# Side-chain swaps in a minibinder against a Leeia histidine phosphatase family protein

The target, a histidine phosphatase family protein from Leeia or possibly one domain of it: MNLSTLPADATRLCLIRHGETDWNLARRLQGQTDIPLNATGLEQAEALARGFPAVAVDALYCSDLQRARQTAAPLLARLACAQRLSPALREQHFGIFQGHTYAEMAEQQPELYARYRARDPQWEIPQGESIQRFYDRVTQAFDAMAMQHRGQTLVVVTHGGVLDMLWRHAHAYPLSALRQVEIPNAAFNWVSWHQGRWQVEHWAVQDHLAAALDELT

The starting binder, 93 residues long: DRIEYRIAREFDFSDEEEQEEFREYLREQAGDEDDDEDLDEQDREDLEAISVVLERKGPAAALPVLYLLLKIQSKGYSPRFVRQAAREIRRAM

Here is the predicted structure of the unmutated complex.
């Protein structure tokens, strides 16, 4: 893998979306519901540990939800570095929509479904987070992490929405716009931070995977 | 004035007269023309959701979903989206 040379005080991060779950397959919004990996997701966790490049990693940060922890476990065993669990790395809280497909949301709550699909970043999902609050939580956590680890390389195991928010942050891409990038389960997404600026180095690296699902679109 | 803007600002779906205006609008949109325009990902997801609601609960349940999507929009749905949704609902009526 061809990682560029960075300034000595830059932070490099490998971001990983957790492996597949049954709710990924069913296209059910998971949010902060603590759904475990399915059998494919467990295989993806093993595969990413085998395929992770020979780079020194100073720490592994992980969402505290079990699907992320399960994904990180084989790699963490290989790296022998400290694991740091953070609820700030959780998926968007989808509130009343958690556990539902789009058709179920449309059938049961048509007005709230339409408000959700309007993509107003300020609209608060009942019992959940607006896109804007989710973005602020994620970017504050990543900015703090990057500043704390200048000159270091991190692994971060988290969720698809979290990766989307960081990608938008790095590109100044509007929160109301449709997602522009693929975020496969268990792929590697390399980013760097230097003096307050985020840059994407390599995105959706999946040579280590037989197949990956991305249902976030 | 595009009807999507009228729907978002002027129609109240609880109003029988507005409901009938919306049904007439949909009849006009379901015309004979095939459209090769590509739908974006959100359009496709919303059409799929409408189709499932149609199948499970019928047009009386699906019609308000389409109306509300058009009324409460920020991204703007394409004319192709409206035509396809209107055709599906009309066929189910």
């Amino acid at each position: 893998m061809n990682l560029s040379t960075l300034p000595a005080d830059a932070t490099r991060l490998c971001l990983i979306r957790h492996g597949e779950t049954d709710w990924n397959l069913a296209r059910r919004l998971q949010g902060q519901t603590d759904i475990p990996l399915n059998a494919t997701g467990l295989e993806q966790a093993e595969a990413l540990a085998r395929g992770f490049p020979a780079v020194a990693v100073d720490a592994l940060y992980c969402s505290d939800l079990q699907r992320a922890r399960q994904t990180a476990a084989p790699l963490l065993a290989r790296l022998a570095c400290a694991q740091r669990l953070s609820p700030a790395l959780r998926e968007q809280h989808f509130g009343i929509f958690q556990g539902h497909t789009y058709a179920e949301m449309a059938e049961q709550q048509p007005e709230l479904y339409a408000r959700y699909r309007a993509r107003d970043p300020q609209w608060e999902i009942p019992q959940g987070e607006s896109i804007q609050r989710f973005y602020d939580r994620v970017t504050q956590a990543f900015d703090a992490m990057a500043m704390q680890h200048r000159g270091q390389t991190l692994v971060v195991v988290t969720h698809g929405g979290v990766l989307d928010m960081l990608w938008r942050h790095a590109h100044a891409y509007p929160l109301s716009a449709l997602r522009q990038v693929e975020i496969p389960n268990a792929a590697f997404n390399w980013v760097s931070w230097h003096q307050g600026r985020w840059q994407v180095e390599h995105w959706a690296v999946q040579d280590h995977l037989a197949a990956a699902l991305d249902e976030l679109t | 004035d595009r009807i999507e803007y009228r729907i978002a600002r002027e129609f109240d779906f609880s109003d029988e007269e507005e409901q009938e205006e919306f049904r007439e609008y949909l009849r006009e949109q379901a015309g004979d023309e095939d459209d090769d325009e590509d739908l974006d990902e959100q359009d496709r997801e919303d059409l799929e959701a409408i189709s499932v609601v149609l199948e499970r609960k019928g047009p009386a349940a699906a019609l308000p979903v389409l109306y509300l999507l058009l009324k409460i929009q920020s991204k703007g749905y394409s004319p192709r989206f409206v035509r396809q949704a209107a055709r599906e609902i009309r066929r189910a009526m």

The site centered on a helical stretch of the target from Tyr102 to Ala118, flanked by loop residues including Arg27, Leu178 and Thr217. The binder met it mainly through its second and third helices, placing small or aliphatic side chains on the target's alanines and tyrosines and charged ones beside the target's Glu107 and Arg117.

All structures were modeled, and the effects on binding are estimates that no experiment has tested. Each round swapped binder residues in the reference, the best design up to that point.

## Round 1: Asp40Leu + Val65Ile + Leu69Phe

The predicted effect of Asp40Leu + Val65Ile + Leu69Phe was strongly negative. Binder Asp40 had rested on target Leu178, Val65 on target Ala106 and Tyr113, and Leu69 on target Tyr113, Ala114 and Arg117. The larger side chains may have crowded the interface, but the variant could not be placed reliably and no single swap can be blamed.

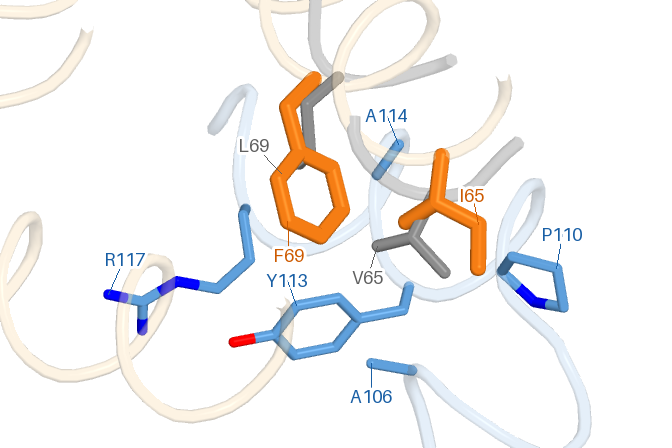
Leu69Phe and Val65Ile near target Ala106, Tyr113, Ala114 and Arg117, with old side chains gray, new ones orange and target residues blue. Only one of the repeated predictions is pictured each time, with dashes for its possible hydrogen bonds; only those that persist from model to model count as bonds in the text.

## Round 2: Glu41Asp

Glu41Asp gave a large predicted loss. Binder Glu41, in helix 2, had only grazed target Thr217, yet shortening it left the binding geometry uncertain. So marginal a contact does not explain the result.

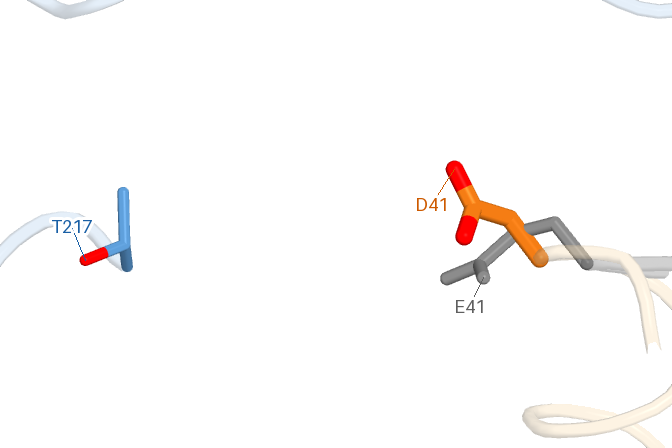
Glu41Asp beside target Thr217.

## Round 3: Glu45Lys + Leu68Phe + Gln73Lys

Glu45Lys + Leu68Phe + Gln73Lys was far inferior by the score. Binder Glu45 had lain against target Tyr102 and formed a salt bridge with target Arg117. Binder Leu68 had covered target Pro110 and Glu111, while Gln73 had brushed target Ala118. No dependable complex emerged. Reversing a charge beside an arginine is a plausible cause, though it was not isolated.

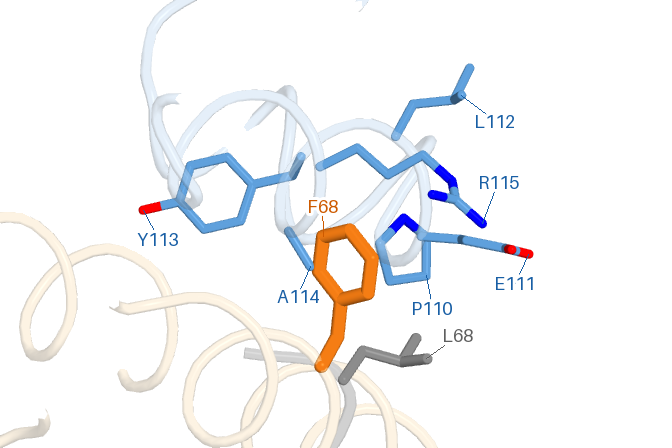
Leu68Phe laid onto the earlier design's pose, near target Pro110, Glu111 and Ala114.

## Round 4: Glu45Asn + Lys57Asp + Tyr77Pro

Glu45Asn + Lys57Asp + Tyr77Pro was predicted to impair binding severely. The swaps neutralized a partner of target Arg117, turned the lysine paired with target Glu107 into an acid, and replaced a loop tyrosine that had hardly reached Arg117. The model settled on no clear arrangement, perhaps because charge pairing suffered at both ends of the binder's helix 2.

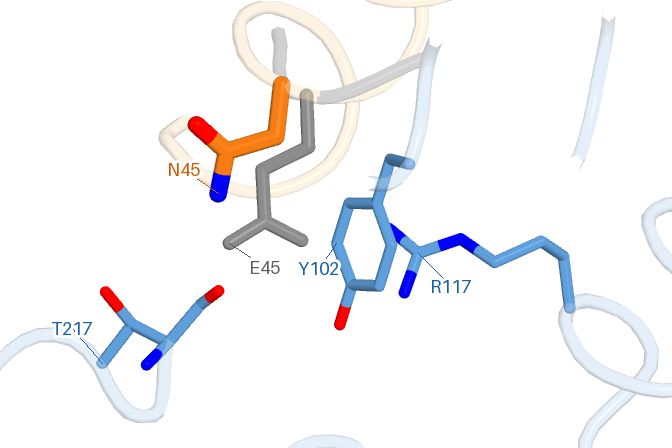
Glu45Asn laid onto the earlier design's pose, near target Tyr102, Arg117 and Thr217.

## Round 5: Ile72Tyr

Ile72Tyr brought a large predicted gain. Binder Ile72, at the end of helix 3, had packed against target Ala114 and Arg115. Tyrosine kept those contacts and also reached target Glu111, lying against it and forming a hydrogen bond. A broad ring tipped with a hydroxyl probably suited this patch, where a small nonpolar residue sits among charged ones. This variant became the reference.

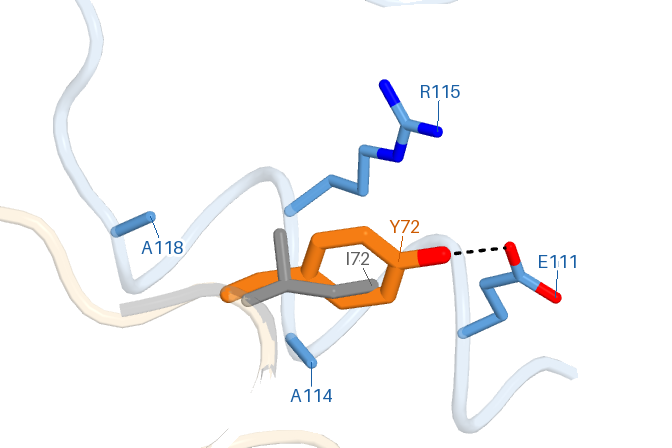
Ile72Tyr with target Glu111, Ala114, Arg115 and Ala118.

## Round 6: Arg56Gln

For Arg56Gln, the predicted effect was negative. In the reference, binder Arg56 formed a salt bridge with target Glu107, whereas glutamine made no lasting contact. Binder Lys57 also lost its bridge to Glu107, and binder Lys75 left target Leu178. The positive charge seems to have helped hold this end of helix 2 against the glutamate.

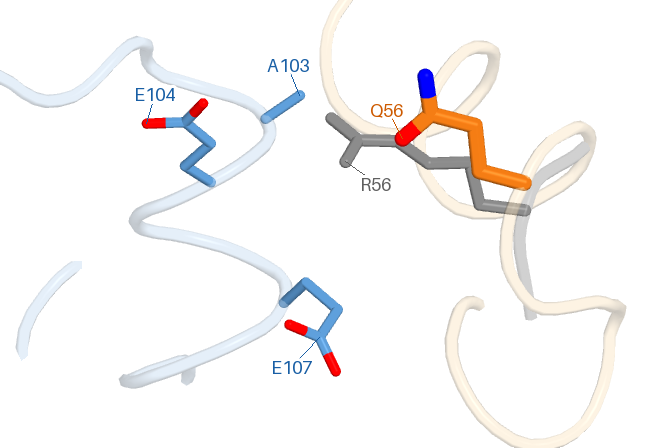
Arg56Gln near target Ala103, Glu104 and Glu107.

## Round 7: Lys57Gly

A large predicted loss followed Lys57Gly. Binder Lys57 had offered target Glu107 both a hydrocarbon stem for packing and an opposite charge, and without it the binder's placement became unreliable. Glycine supplies neither and also tends to destabilize helices, so the loss may not reflect charge alone.

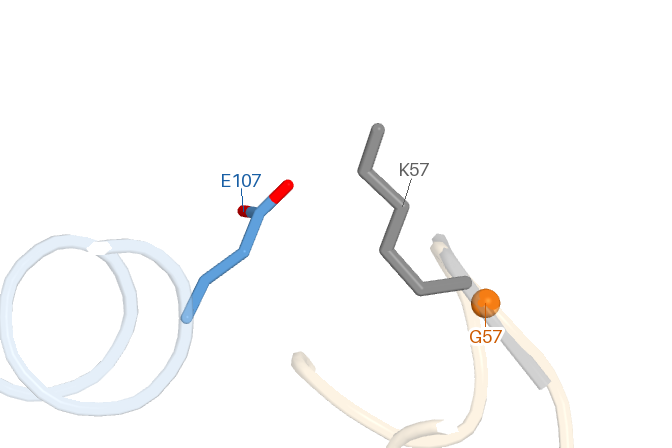
Lys57Gly laid onto the earlier design's pose, beside target Glu107.

## Round 8: Glu48Tyr

Glu48Tyr scored far below the reference. Binder Glu48 had formed a salt bridge with target Arg27, but the tyrosine found no steady partner. Binder Ala49 picked up a contact with target Ala103, which evidently did not compensate. The position appears to need a carboxylate more than extra surface.

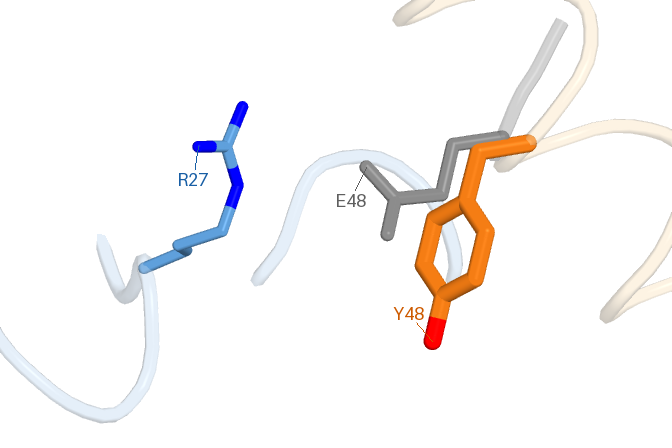
Glu48Tyr beside target Arg27.

## Round 9: Asp40Ile + Ala49Gln + Leu69Asn

The predicted effect of Asp40Ile + Ala49Gln + Leu69Asn was sharply negative. Binder Asp40 had only skimmed target Leu178, but Ala49 had sat against target Tyr102 and Leu69 against target Tyr113, Ala114 and Arg117. The variant had no trustworthy pose. Polar amides may have fitted poorly at these two nonpolar positions, although their effects cannot be separated.

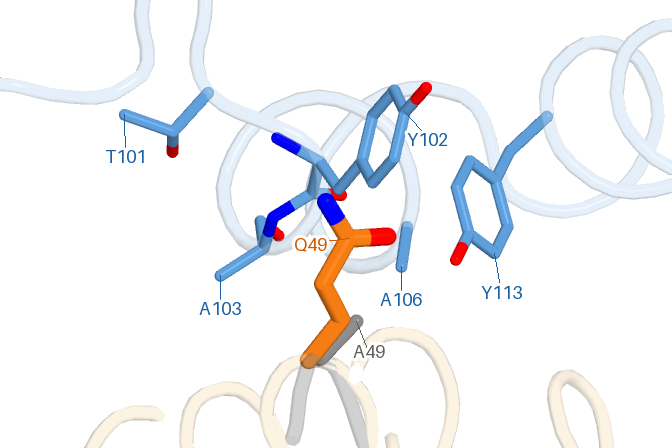
Ala49Gln laid onto the earlier design's pose, near target Tyr102, Ala103, Ala106 and Tyr113.

## Round 10: Val53Tyr + Arg56Asn + Gln73Trp

Val53Tyr + Arg56Asn + Gln73Trp was predicted to impair binding greatly. Binder Val53 had fitted against target Ala106 and Glu107, Arg56 had paired with that glutamate, and Gln73 had lightly touched target Ala118. Where the variant would sit was unclear. Losing the arginine echoed round 6, and either new ring could have added crowding.

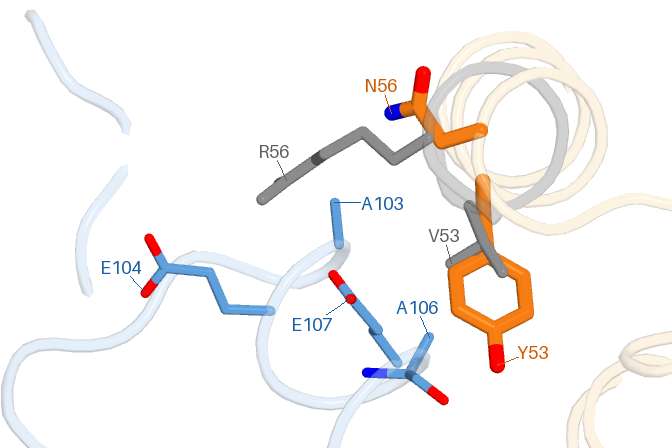
Val53Tyr and Arg56Asn laid onto the earlier design's pose, near target Ala103, Ala106 and Glu107.

## Round 11: Asp46Asn

Asp46Asn was inferior by the score. Binder Asp46 had hydrogen-bonded to target Tyr113 while packing and forming a salt bridge with target Arg117. Asparagine still engaged Tyr113 but let go of Arg117, and the binder shifted. Its Glu41 replaced Glu48 as the partner of target Arg27, its Glu48 and Ala49 moved onto target Ala106, and its Gln42 and Ala49 left target Leu178 and Tyr102, respectively. Since the two side chains are nearly the same shape, the negative charge probably helped fix the binder's position.

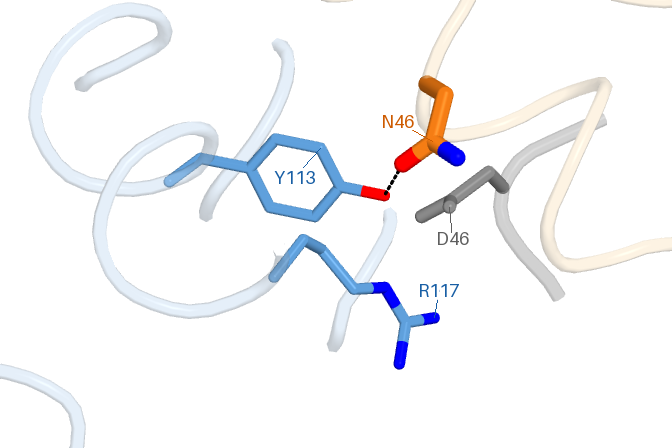
Asp46Asn with target Tyr113 and Arg117.

## Round 12: Leu69Tyr

Leu69Tyr produced a large predicted loss. The tyrosine touched the same target residues as leucine had: Tyr113, Ala114 and Arg117. Elsewhere, however, binder Val65 lost target Tyr113, binder Ser74 lost its hydrogen bond to the backbone of target Ala118, and binder Lys75 lost target Leu178. The bulkier ring may have propped helix 3 and the following loop away from the surface.

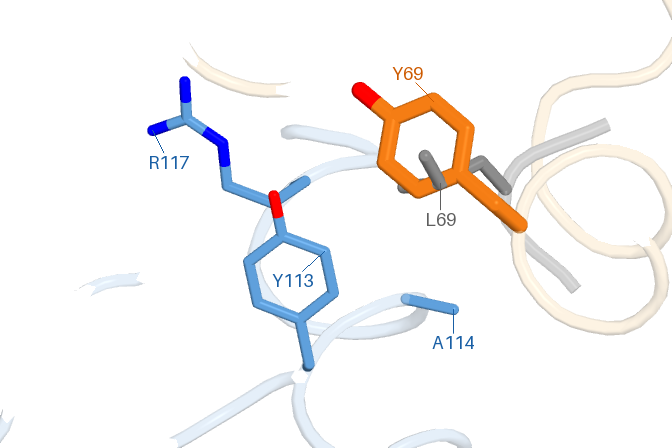
Leu69Tyr against target Tyr113, Ala114 and Arg117.

## Round 13: Arg27Glu + Glu41Asp + Gln42Tyr

The predicted effect of Arg27Glu + Glu41Asp + Gln42Tyr was positive. The binder's position 27, in helix 1, had no steady target contact before or after, and its Asp41 just reached target Thr217. Binder Tyr42 preserved glutamine's backbone-mediated hydrogen bonds with target Arg117 and its packing on Arg117 and Leu178. Meanwhile, binder Glu45 switched its salt bridge from target Arg117 to target Arg27.

The ring may have packed better, but the contacts do not single out a cause. Glu41Asp had fared badly alone in round 2, so its effect either depended on context or was outweighed here. All three swaps entered the reference.

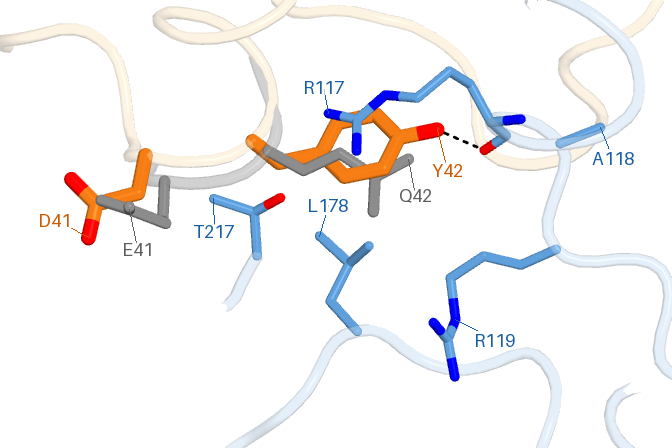
Gln42Tyr and Glu41Asp near target Arg117, Leu178 and Thr217.

## Round 14: Arg2Lys + Asp46Phe + Arg56Glu

Arg2Lys + Asp46Phe + Arg56Glu was far inferior by the score. Binder Arg2 had been marginal, only brushing target Leu178. The other swaps removed the carboxylate serving target Tyr113 and Arg117 and put an acid where arginine had paired with target Glu107. No convincing complex was modeled, consistent with the losses from single swaps at positions 46 and 56.

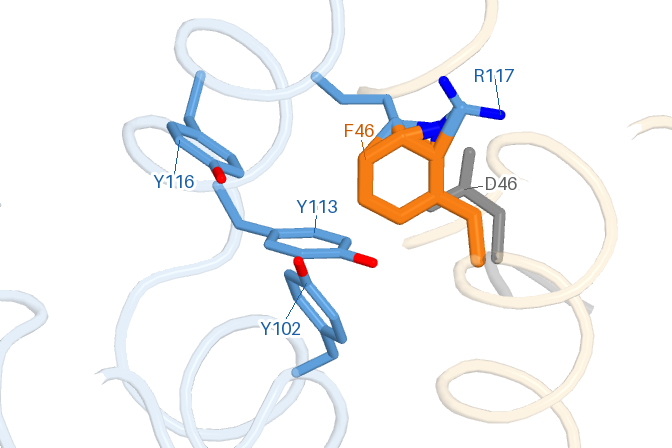
Asp46Phe among target Tyr102, Tyr113, Tyr116 and Arg117.

## Round 15: Asp46Glu + Arg56Ala + Tyr77Lys

With Asp46Glu + Arg56Ala + Tyr77Lys came a large predicted loss. Glutamate kept the charge facing target Arg117 but lengthened the side chain, alanine removed a partner of target Glu107, and lysine replaced a tyrosine at the fringe of Arg117. The pose was unresolved, and this combination cannot show whether glutamate alone would be tolerated at position 46.

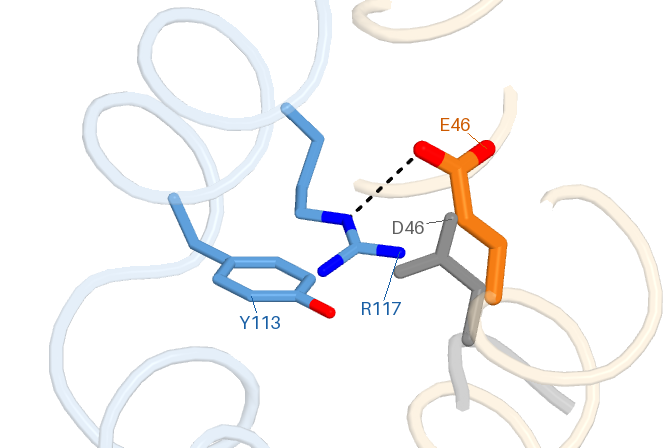
Asp46Glu near target Tyr113 and Arg117.

## Round 16: Glu45Arg + Leu69Phe + Tyr77Lys

Glu45Arg + Leu69Phe + Tyr77Lys was predicted to impair binding substantially. Binder Glu45 had paired with target Arg27 and touched target Tyr102 and Thr217. Arginine kept Tyr102 but pressed a like charge against Arg27. Binder Phe69 retained leucine's partners, Lys77 made no steady contact, and Lys75 lost target Leu178, as in round 12. Repulsion and excess bulk may both have contributed.

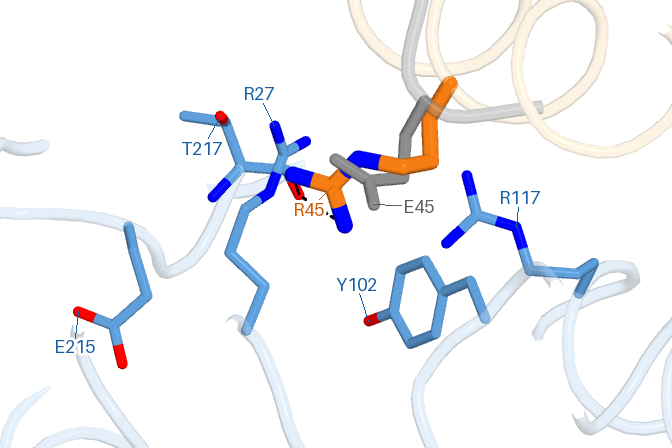
Glu45Arg near target Arg27, Tyr102, Arg117 and Thr217.

## Round 17: Ala49Val + Leu69Ala + Tyr72Trp

The predicted effect of Ala49Val + Leu69Ala + Tyr72Trp was strongly negative. Valine added bulk where binder Ala49 had met target Tyr102 and Ala103, alanine shrank the side chain covering target Tyr113, Ala114 and Arg117, and tryptophan lacked the hydroxyl that could bond to target Glu111. Any of these could explain why the variant found no reliable placement.

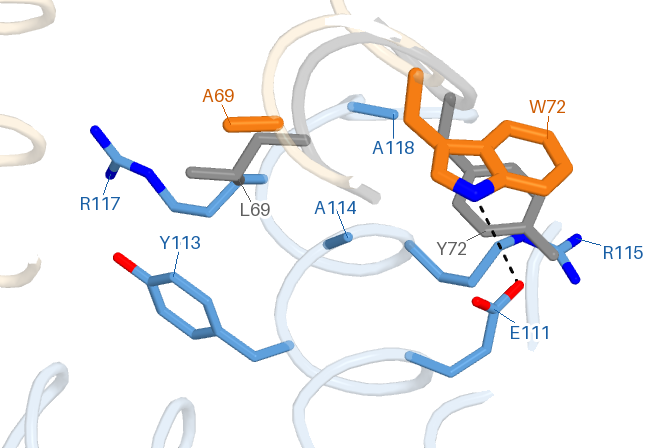
Tyr72Trp and Leu69Ala near target Glu111, Tyr113, Ala114, Arg115 and Arg117.

## Round 18: Glu48Pro + Val65Leu + Leu68Ala

Glu48Pro + Val65Leu + Leu68Ala ended in a large predicted loss. Proline removed a partner of target Arg27 and may have distorted the binder's helix 2. The other swaps enlarged the side chain on target Ala106 and Tyr113 and trimmed the one on target Pro110 and Glu111. The modeled complex was too uncertain to apportion the damage.

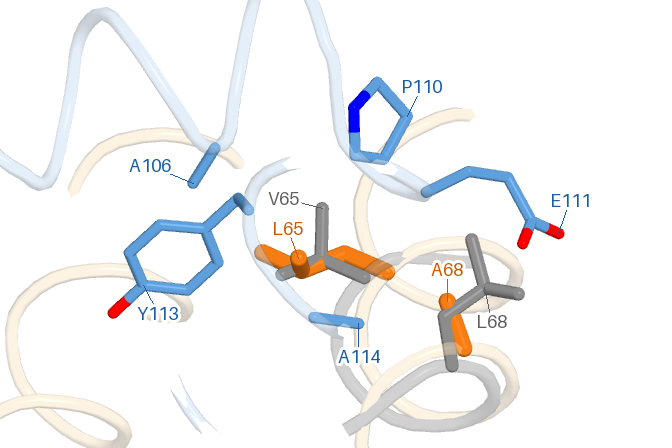
Val65Leu and Leu68Ala near target Ala106, Pro110, Glu111 and Tyr113.

## The final design

The best design was the reference from round 13, carrying Arg27Glu + Glu41Asp + Gln42Tyr + Ile72Tyr. It was far superior to the start by the score, and its interface was predicted with confidence.

Final sequence: DRIEYRIAREFDFSDEEEQEEFREYLEEQAGDEDDDEDLDDYDREDLEAISVVLERKGPAAALPVLYLLLKYQSKGYSPRFVRQAAREIRRAM

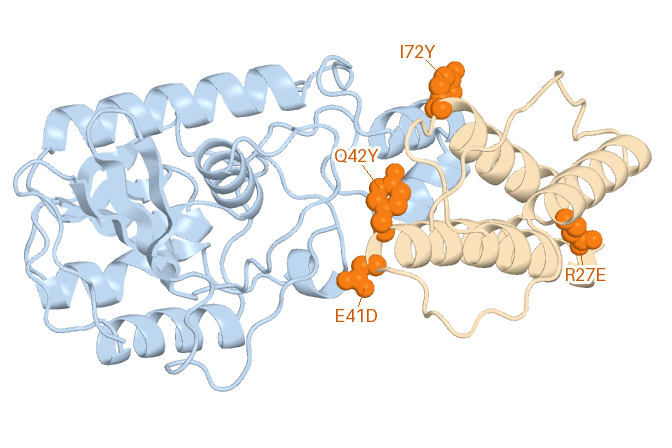
The whole final complex, with the target pale blue, the binder pale orange and side chains that differ from the start as orange spheres.

## What this target wants from a binder

The predictions favored matched charges along the binder's helix 2: Asp46 against target Tyr113 and Arg117, Glu45 and Glu48 toward target Arg27, and Arg56 and Lys57 toward target Glu107. Single swaps supported positions 46, 48, 56 and 57, whereas position 45 was changed only in combinations.

For packing, the favored design kept small or aliphatic side chains, with Ala49, Val52 and Val53 on helix 2 and Val65, Leu68 and Leu69 on helix 3. Only Leu69 was changed alone, and Val52 was never varied. Rings found room toward the edge of the site. Binder Tyr72, reaching target Glu111, gave the clearest predicted gain, and Tyr42, over target Arg117 and Leu178, was part of a favorable combination. The binder's adjoining loop added hydrogen bonds from Gln73 and Lys75 to the target backbone at Arg117 and Ala118.

The predictions argued against neutralizing or reversing the paired charges, placing a ring at position 69, and putting glycine or proline at contact positions in helix 2.